Client: Which surface of the Parvularcula bermudensis DUF1491 family protein does this antibody Fv cover?

Target: MTSLKRIVEARGDFFTIVKQGHPEAGVIHVIVGHRGAWTLISEGAGGWVLRLETTARDEIDRTLEREARFDPDHWAIEIEGRLSLDDLAAMI

Starting Fv: VH: EVQLVESGAEVKKPGASVKVSCKASGYSSSNNRTHWVRQAPGQRLEWMGWIKPKIGTTKYSQKFQDRVTITRDTSASTAYMELSSLRSEDTAIYYCARLESEFVGPGGEYRARFLKYWGQGTLVTVSS VL: QSALTQPASVSGSPGQSITISCTGTSSDIGGDGYVSWFQQHPGKAPKLMLYDVSNRASGVSSRFSGSKSGNTASLTISGLQAEDEADYYCSSLLEDLKAVFGGGTKLTVL

Modelled complex:
């Protein structure tokens, strides 16, 4: 978590914790916002998974609200700026 | 690819406690819950609770919450279920089961969750 | 702990199709929880057959299929074979990943 925040802010982008999870064990979900488009990327067993690309933020919100009911320990992070799967792979 | 191996059968008297172990081997990168489920002879599967092995967080069935304690030893990749104040109706096979998840649907957008890997079961007999 | 309702037994002849029902409420089967089906032979641990209603577990024959309508999930086994004779349990993983199971159905192949 801390290393992602530092990388994003070093690039001049915004990092926001949308939902705080468990610091040691929480699965991480990343919402990337860029020019009115939204991407949901989730931590999976084999690495990061791009789950959704949409202009409808509500679609991402409903997905994460459902997941939080089953796993309340997860994190949701919003990044306003450019972030690739390669950027995320370098962190975890 | 995950294998769960449980401790051996136990014979107990009423009022005693039993502690069943569940050792995981194989693929172990998952931080998924280990569930405990029991089955009395000729009866349904009955959920007892789960533990997240990495952090020790637990959740218990309301039926068992006063008598069950689920713990783990992360260095041994082992979960434990302890049931206290045993009665004859606690005679059952006790299973551990590992929760797994998979992304399904168009583009992998939906997470499915399921109890994929099961231990062989531990028979606990409570007799006077 | 709530229970899901299954018929106590079903039977069929080799080559026939049978369906096992699993009825719950809007809080489990009728909701957005994760419905699974398990096969259990005598003396063995449960084996996952279907997950999230209709997805077959690895190595499970396409003769096994699943569906859901309203508060009822269904397991269908086509082309019945002798080795299909077993107990079958439905389950739902609920909020906070608590689990509930059906009472089980004994399938007899005549």

Consultant: It covers a helix bearing R66, E67, R69 and F70, strands bearing S42, V49 and R51, and loops around A25 and D71. The structures are computed, as is every verdict on whether a change helps binding; nothing is measured. Numbering is sequential along each chain, and binder residues are marked VH or VL.

Client: What happens with VH E109Y and R111L?

Consultant: The pair is predicted to be beneficial and becomes the parent. In CDR-H3, VH Y109 keeps the glutamate's backbone hydrogen bond to target R51, though not its packing on L52. VH R111 formed a salt bridge with target E67 but sat near the positive R51; leucine simply packs on E67. Relief of that repulsion may help, but the two changes cannot be separated.

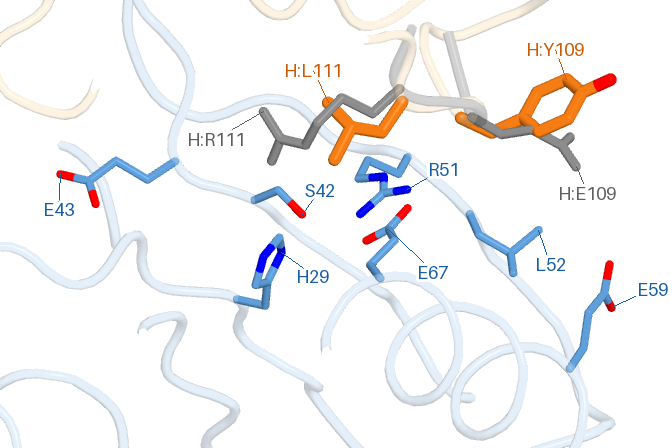
VH E109Y and R111L near target R51, L52 and E67, with old side chains gray, new ones orange and target residues blue. In every panel, a dashed line is a polar contact in that particular model; only those that persist from model to model count as bonds in the text.

Client: And VH I55T, G107Y and G108W?

Consultant: This variant scores far below the parent and cannot be docked with confidence. VH I55 rested on target H22 and A25, while the glycines skimmed the strand around V49. Threonine offers less hydrophobic surface, and large rings may crowd the strand or distort the loop.

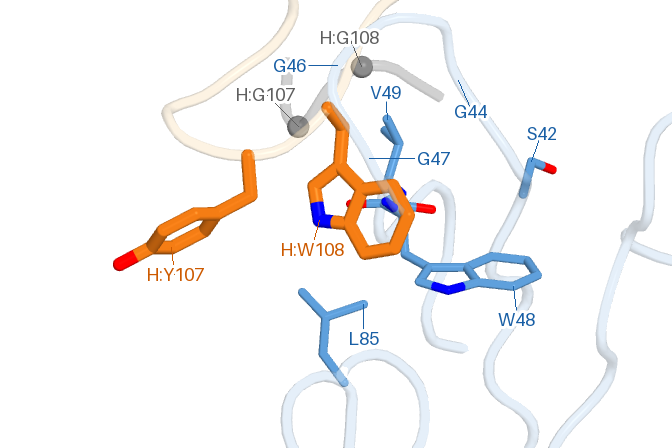
VH G107Y and G108W overlaid on the parent's pose, near target S42, W48 and V49.

Client: What about VL E95W?

Consultant: It is expected to reduce affinity sharply. In CDR-L3, VL E95 lay against target R69 and paired with its charge. With tryptophan no reliable pose emerges, so lost charge, added bulk or both may be responsible.

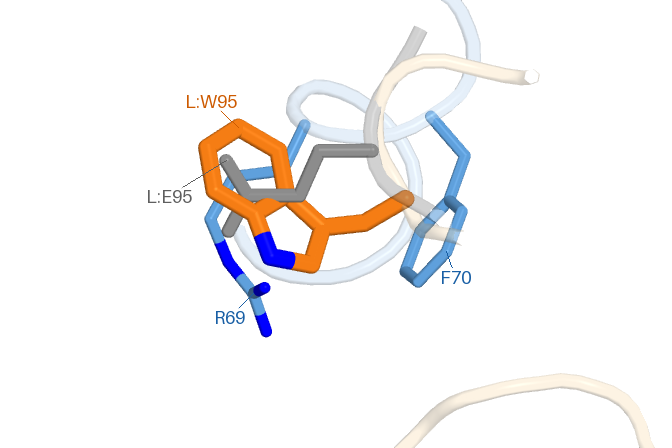
VL E95W overlaid on the parent's pose, beside target R69 and F70.

Client: How does VH G108V fare?

Consultant: It scores below the parent. Glycine only grazed target V49 and R51, whereas valine packs on L52. However, VH L111 loses its packing on target E67, and VH R113 pairs with E67 while approaching the like-charged R66. That rearrangement may outweigh the new contact.

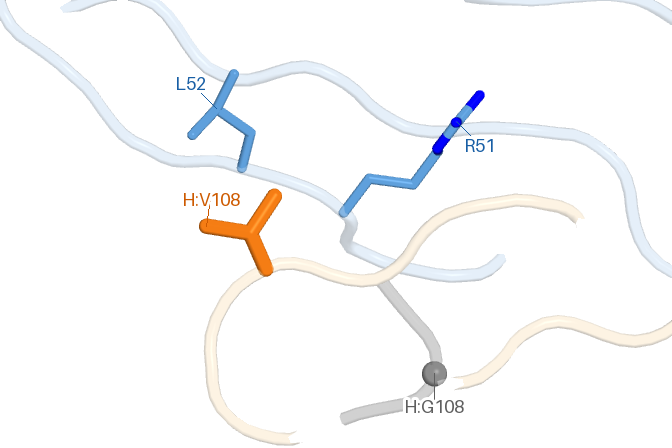
VH G108V near target R51 and L52, with the parent overlaid on the variant's pose.

Client: Suppose we combine VH L111G and VL D32P?

Consultant: The combination is predicted to be strongly deleterious, leaving the binder's placement uncertain. VH L111 packed on target E67. VL D32, in CDR-L1, lay against target R66 and F70, with a backbone hydrogen bond to R66 and a salt bridge to R69. Glycine has no side chain to pack and proline no charge, so both plausibly loosen the hold on the helix.

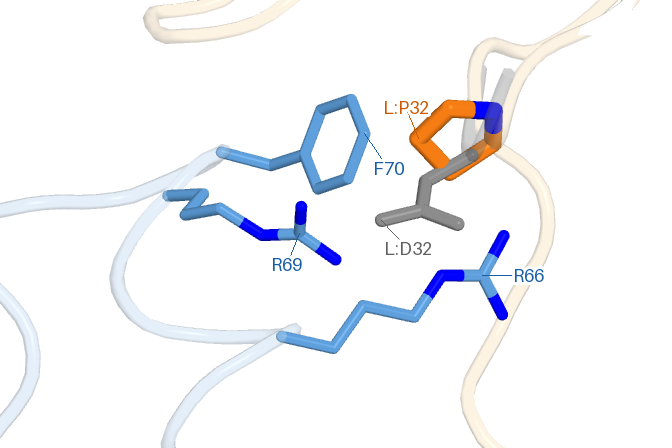
VL D32P beside target R66, R69 and F70.

Client: What does VH S101R do?

Consultant: A large drop in affinity is expected. The CDR-H3 serine had no consistent contact, and arginine reaches target V27. That added packing does not explain the drop.

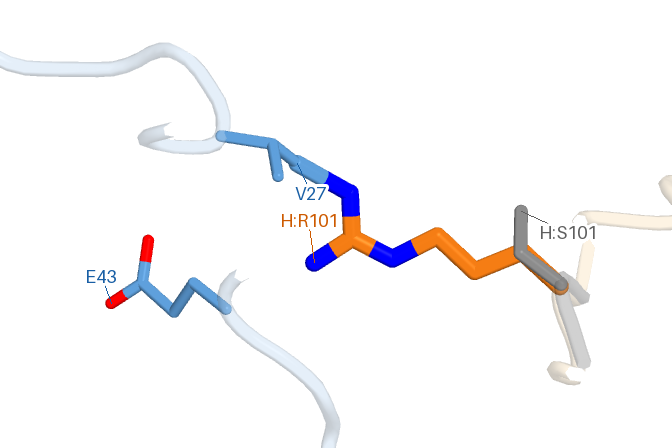
VH S101R near target V27 and E43.

Client: How about VH K52Y and K54N with VL G33D?

Consultant: Together they score far below the parent, with no dependable pose. In CDR-H2, VH K52 formed a salt bridge with target D73, and VH K54 hydrogen-bonded to the E24 backbone. VL G33 brushed target R66 and F70. Removing two lysines beside acidic loops is a plausible cause, though the aspartate may contribute.

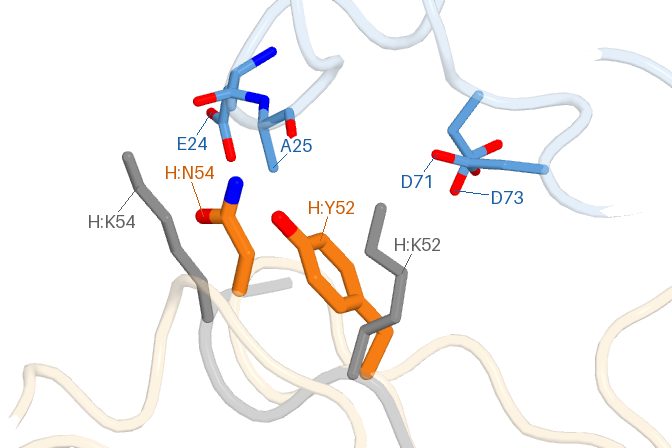
VH K52Y and K54N overlaid on the parent's pose, near target E24, A25, D71 and D73.

Client: And VH R113Y?

Consultant: This change is expected to enhance affinity, and it joins the parent. The CDR-H3 arginine had a salt bridge to target D71; tyrosine only lightly touches F70 and D71, and VL Y34 stops packing on target R66. Those losses do not account for a gain. Perhaps a neutral ring is easier to bury near the target's arginine-rich helix.

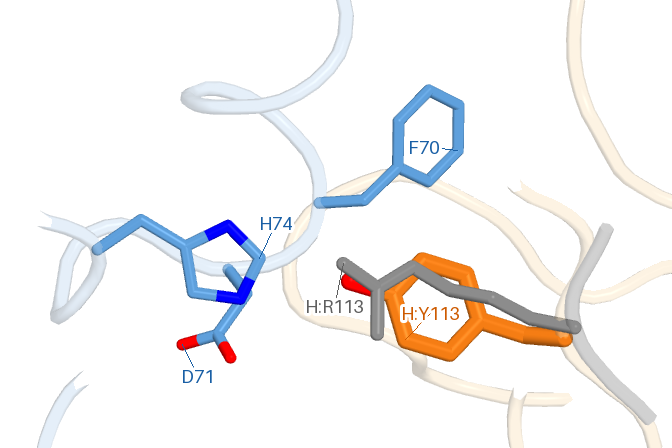
VH R113Y near target F70, D71 and H74.

Client: Does VH S29Y matter?

Consultant: It is predicted to be neutral, so the parent stands. Neither serine nor tyrosine at this CDR-H1 position keeps a contact with the target.

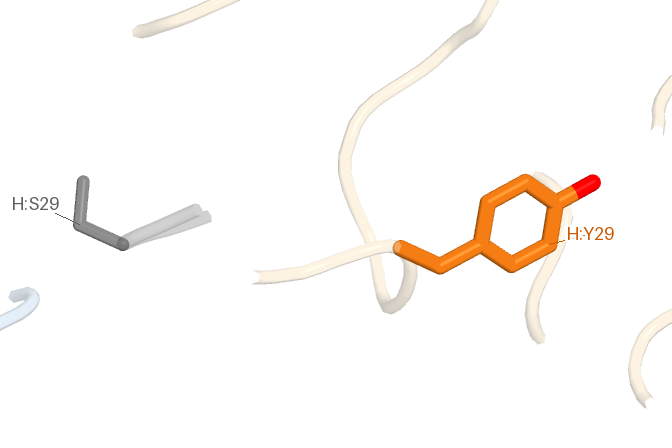
VH S29Y, with the parent overlaid on the variant's pose and no target residue near enough to draw.

Client: What about VH G108V on the current parent?

Consultant: Here it scores about level and is not kept. Valine again trades glycine's glancing contacts for packing on target L52, now without the rearrangement. The absence of VH R113 may explain the difference, but the extra packing brings no predicted gain in either setting.

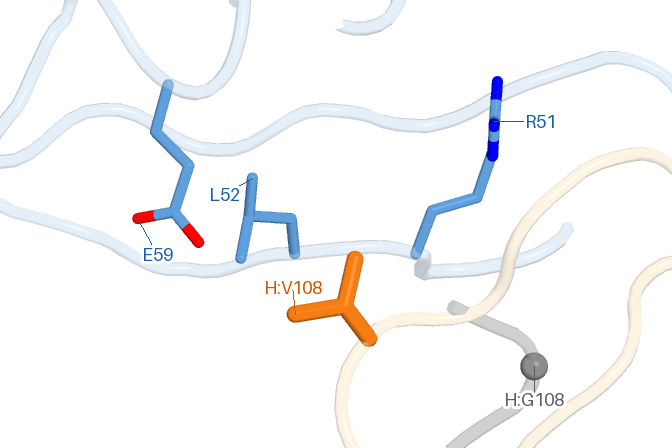
VH G108V near target R51, L52 and E59, with the parent overlaid on the variant's pose.

Client: And VL L93F with L97N?

Consultant: Affinity is expected to stay about the same, and the parent is unchanged. VL F93, like the leucine, just grazes target F70. VL N97 keeps the packing on F70 and adds a hydrogen bond to its backbone. VH R33 also bonds to that backbone, and VH Y113 packs on F70. Meanwhile VL Y34 swaps its hydrogen bond to target R66 for packing, and VL E95 loses its salt bridge to R69. Gains and losses appear to cancel.

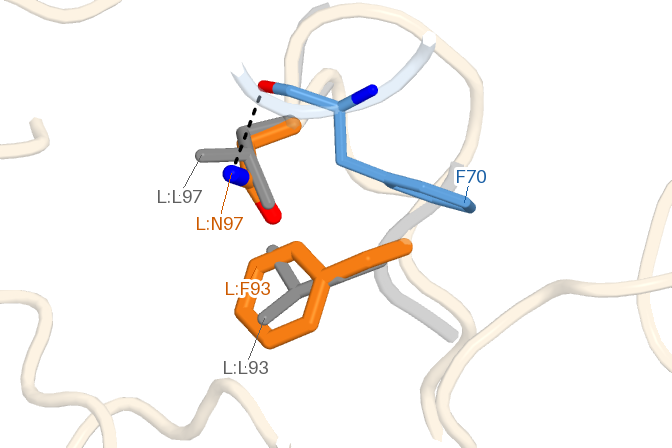
VL L93F and L97N around target F70.

Client: What does VH S29L give?

Consultant: Another neutral prediction, so serine stays. Leucine makes no lasting contact either, suggesting that a larger side chain has little to reach here.

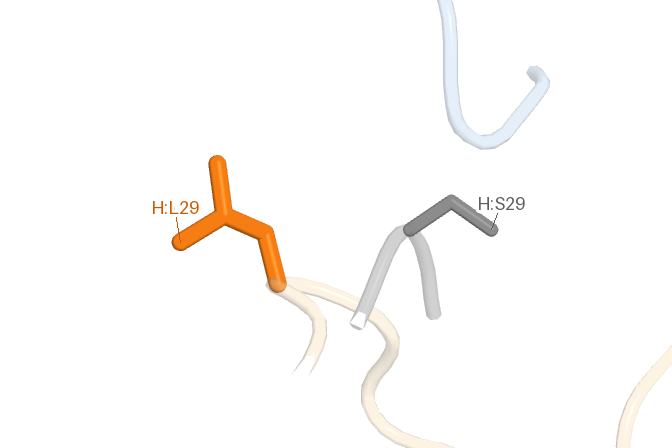
VH S29L, with the parent overlaid on the variant's pose and no target residue near enough to draw.

Client: How do VH S29P and R33T do with VL L93N?

Consultant: They score on a par with the parent and are not adopted. VH P29 picks up packing on target A45, while VH T33 gives up the arginine's salt bridge to D71. VL N93 remains at the fringe of target F70. VL L97 gains a backbone hydrogen bond with F70, and VH Y109 shifts its packing from target L52 to R51. The salt bridge seems dispensable here, though the new contacts may be compensating.

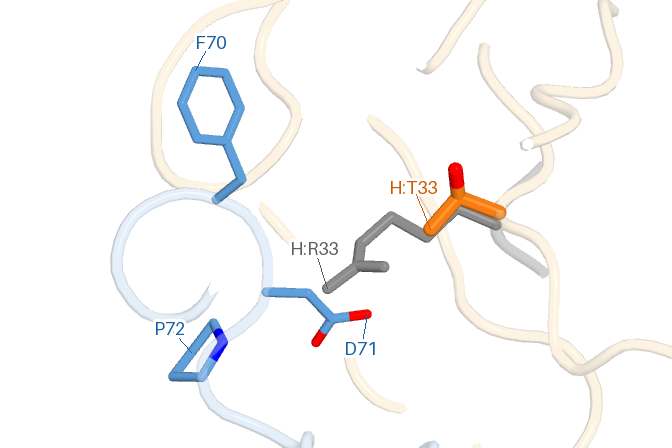
VH R33T near target F70, D71 and P72.

Client: What about VH K54L and I55K?

Consultant: These are predicted to be highly deleterious. In this parent VH K54 only skirts target E24 and A25, as does leucine. VH K55 keeps the packing on target H22 and gains a salt bridge to D73, but loses A25. Isoleucine's hydrophobic fit may be worth more than that charge pair, although losing the lysine next door could also matter.

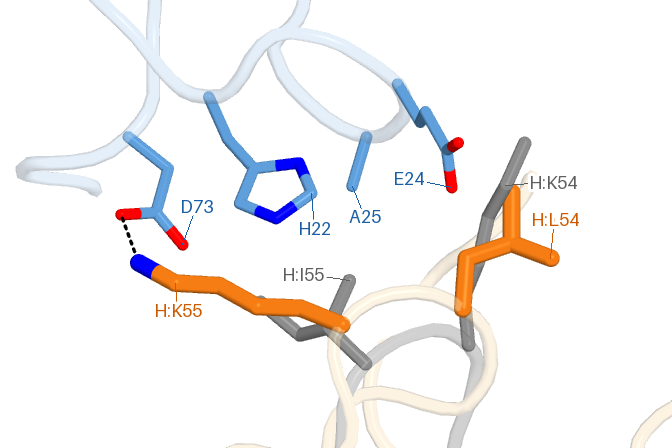
VH K54L and I55K near target H22, E24, A25 and D73.

Client: And VH S101R and F103Y with VL Y34F?

Consultant: This variant scores above the parent and replaces it. Where serine had no steady contact, VH R101 packs on target V27 and hydrogen-bonds to the E43 backbone. VH Y103 keeps phenylalanine's packing on target S42, V49 and R51, and adds both packing on E43 and a hydrogen bond to its backbone. VL F34 stays on target F70 but loses the hydrogen bond to R66. The bonds to E43 may underlie the gain, but no single change can be credited. VH S101R alone scored far below an earlier parent, so its effect seems to depend on its surroundings.

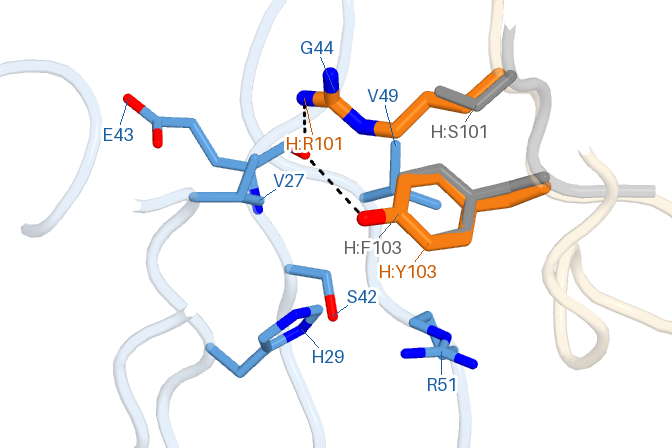
VH S101R and F103Y near target V27, S42, E43, V49 and R51.

Client: Which design is best overall?

Consultant: That last one, carrying VH S101R, F103Y, E109Y, R111L and R113Y with VL Y34F. It scores far above the start, and its interface is modelled with confidence.

Final Fv: VH: EVQLVESGAEVKKPGASVKVSCKASGYSSSNNRTHWVRQAPGQRLEWMGWIKPKIGTTKYSQKFQDRVTITRDTSASTAYMELSSLRSEDTAIYYCARLEREYVGPGGYYLAYFLKYWGQGTLVTVSS VL: QSALTQPASVSGSPGQSITISCTGTSSDIGGDGFVSWFQQHPGKAPKLMLYDVSNRASGVSSRFSGSKSGNTASLTISGLQAEDEADYYCSSLLEDLKAVFGGGTKLTVL

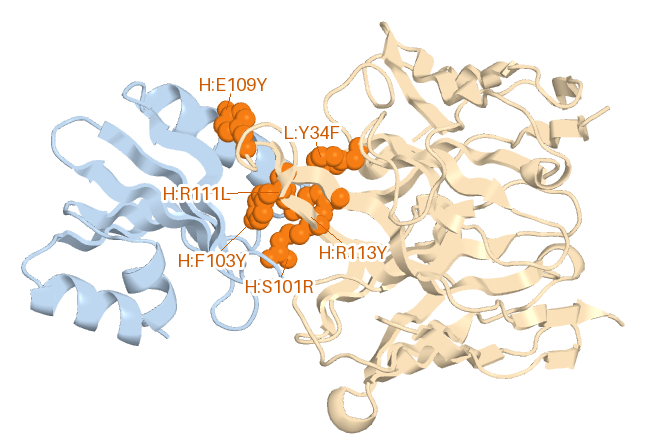
The final complex, with the target pale blue, the binder pale orange and side chains that differ from the start as orange spheres.

Client: So what does this target want from a binder?

Consultant: On the target's helix, the predictions favor acidic VL D32 and E95 facing R69, with VL F34 and L97 packed on F70. Along its strands they favor aromatic VH Y103 and Y109, with VH R101 and Y103 bonding to the E43 backbone. Uncharged VH L111 and Y113 are preferred to the original arginines. At the target's loops, they favor keeping VH K52 against D71 and D73, VH K54 by E24, and hydrophobic VH I55 on H22 and A25.

They argue against tryptophan at VL 95 and against VH R101 as a lone change. On the evidence of combined changes, they also discourage large rings at VH 107 and 108, removing the CDR-H2 lysines or isoleucine, and stripping VH L111 and VL D32 from the helix. VH 29 and VL 93 appear tolerant, with little to gain.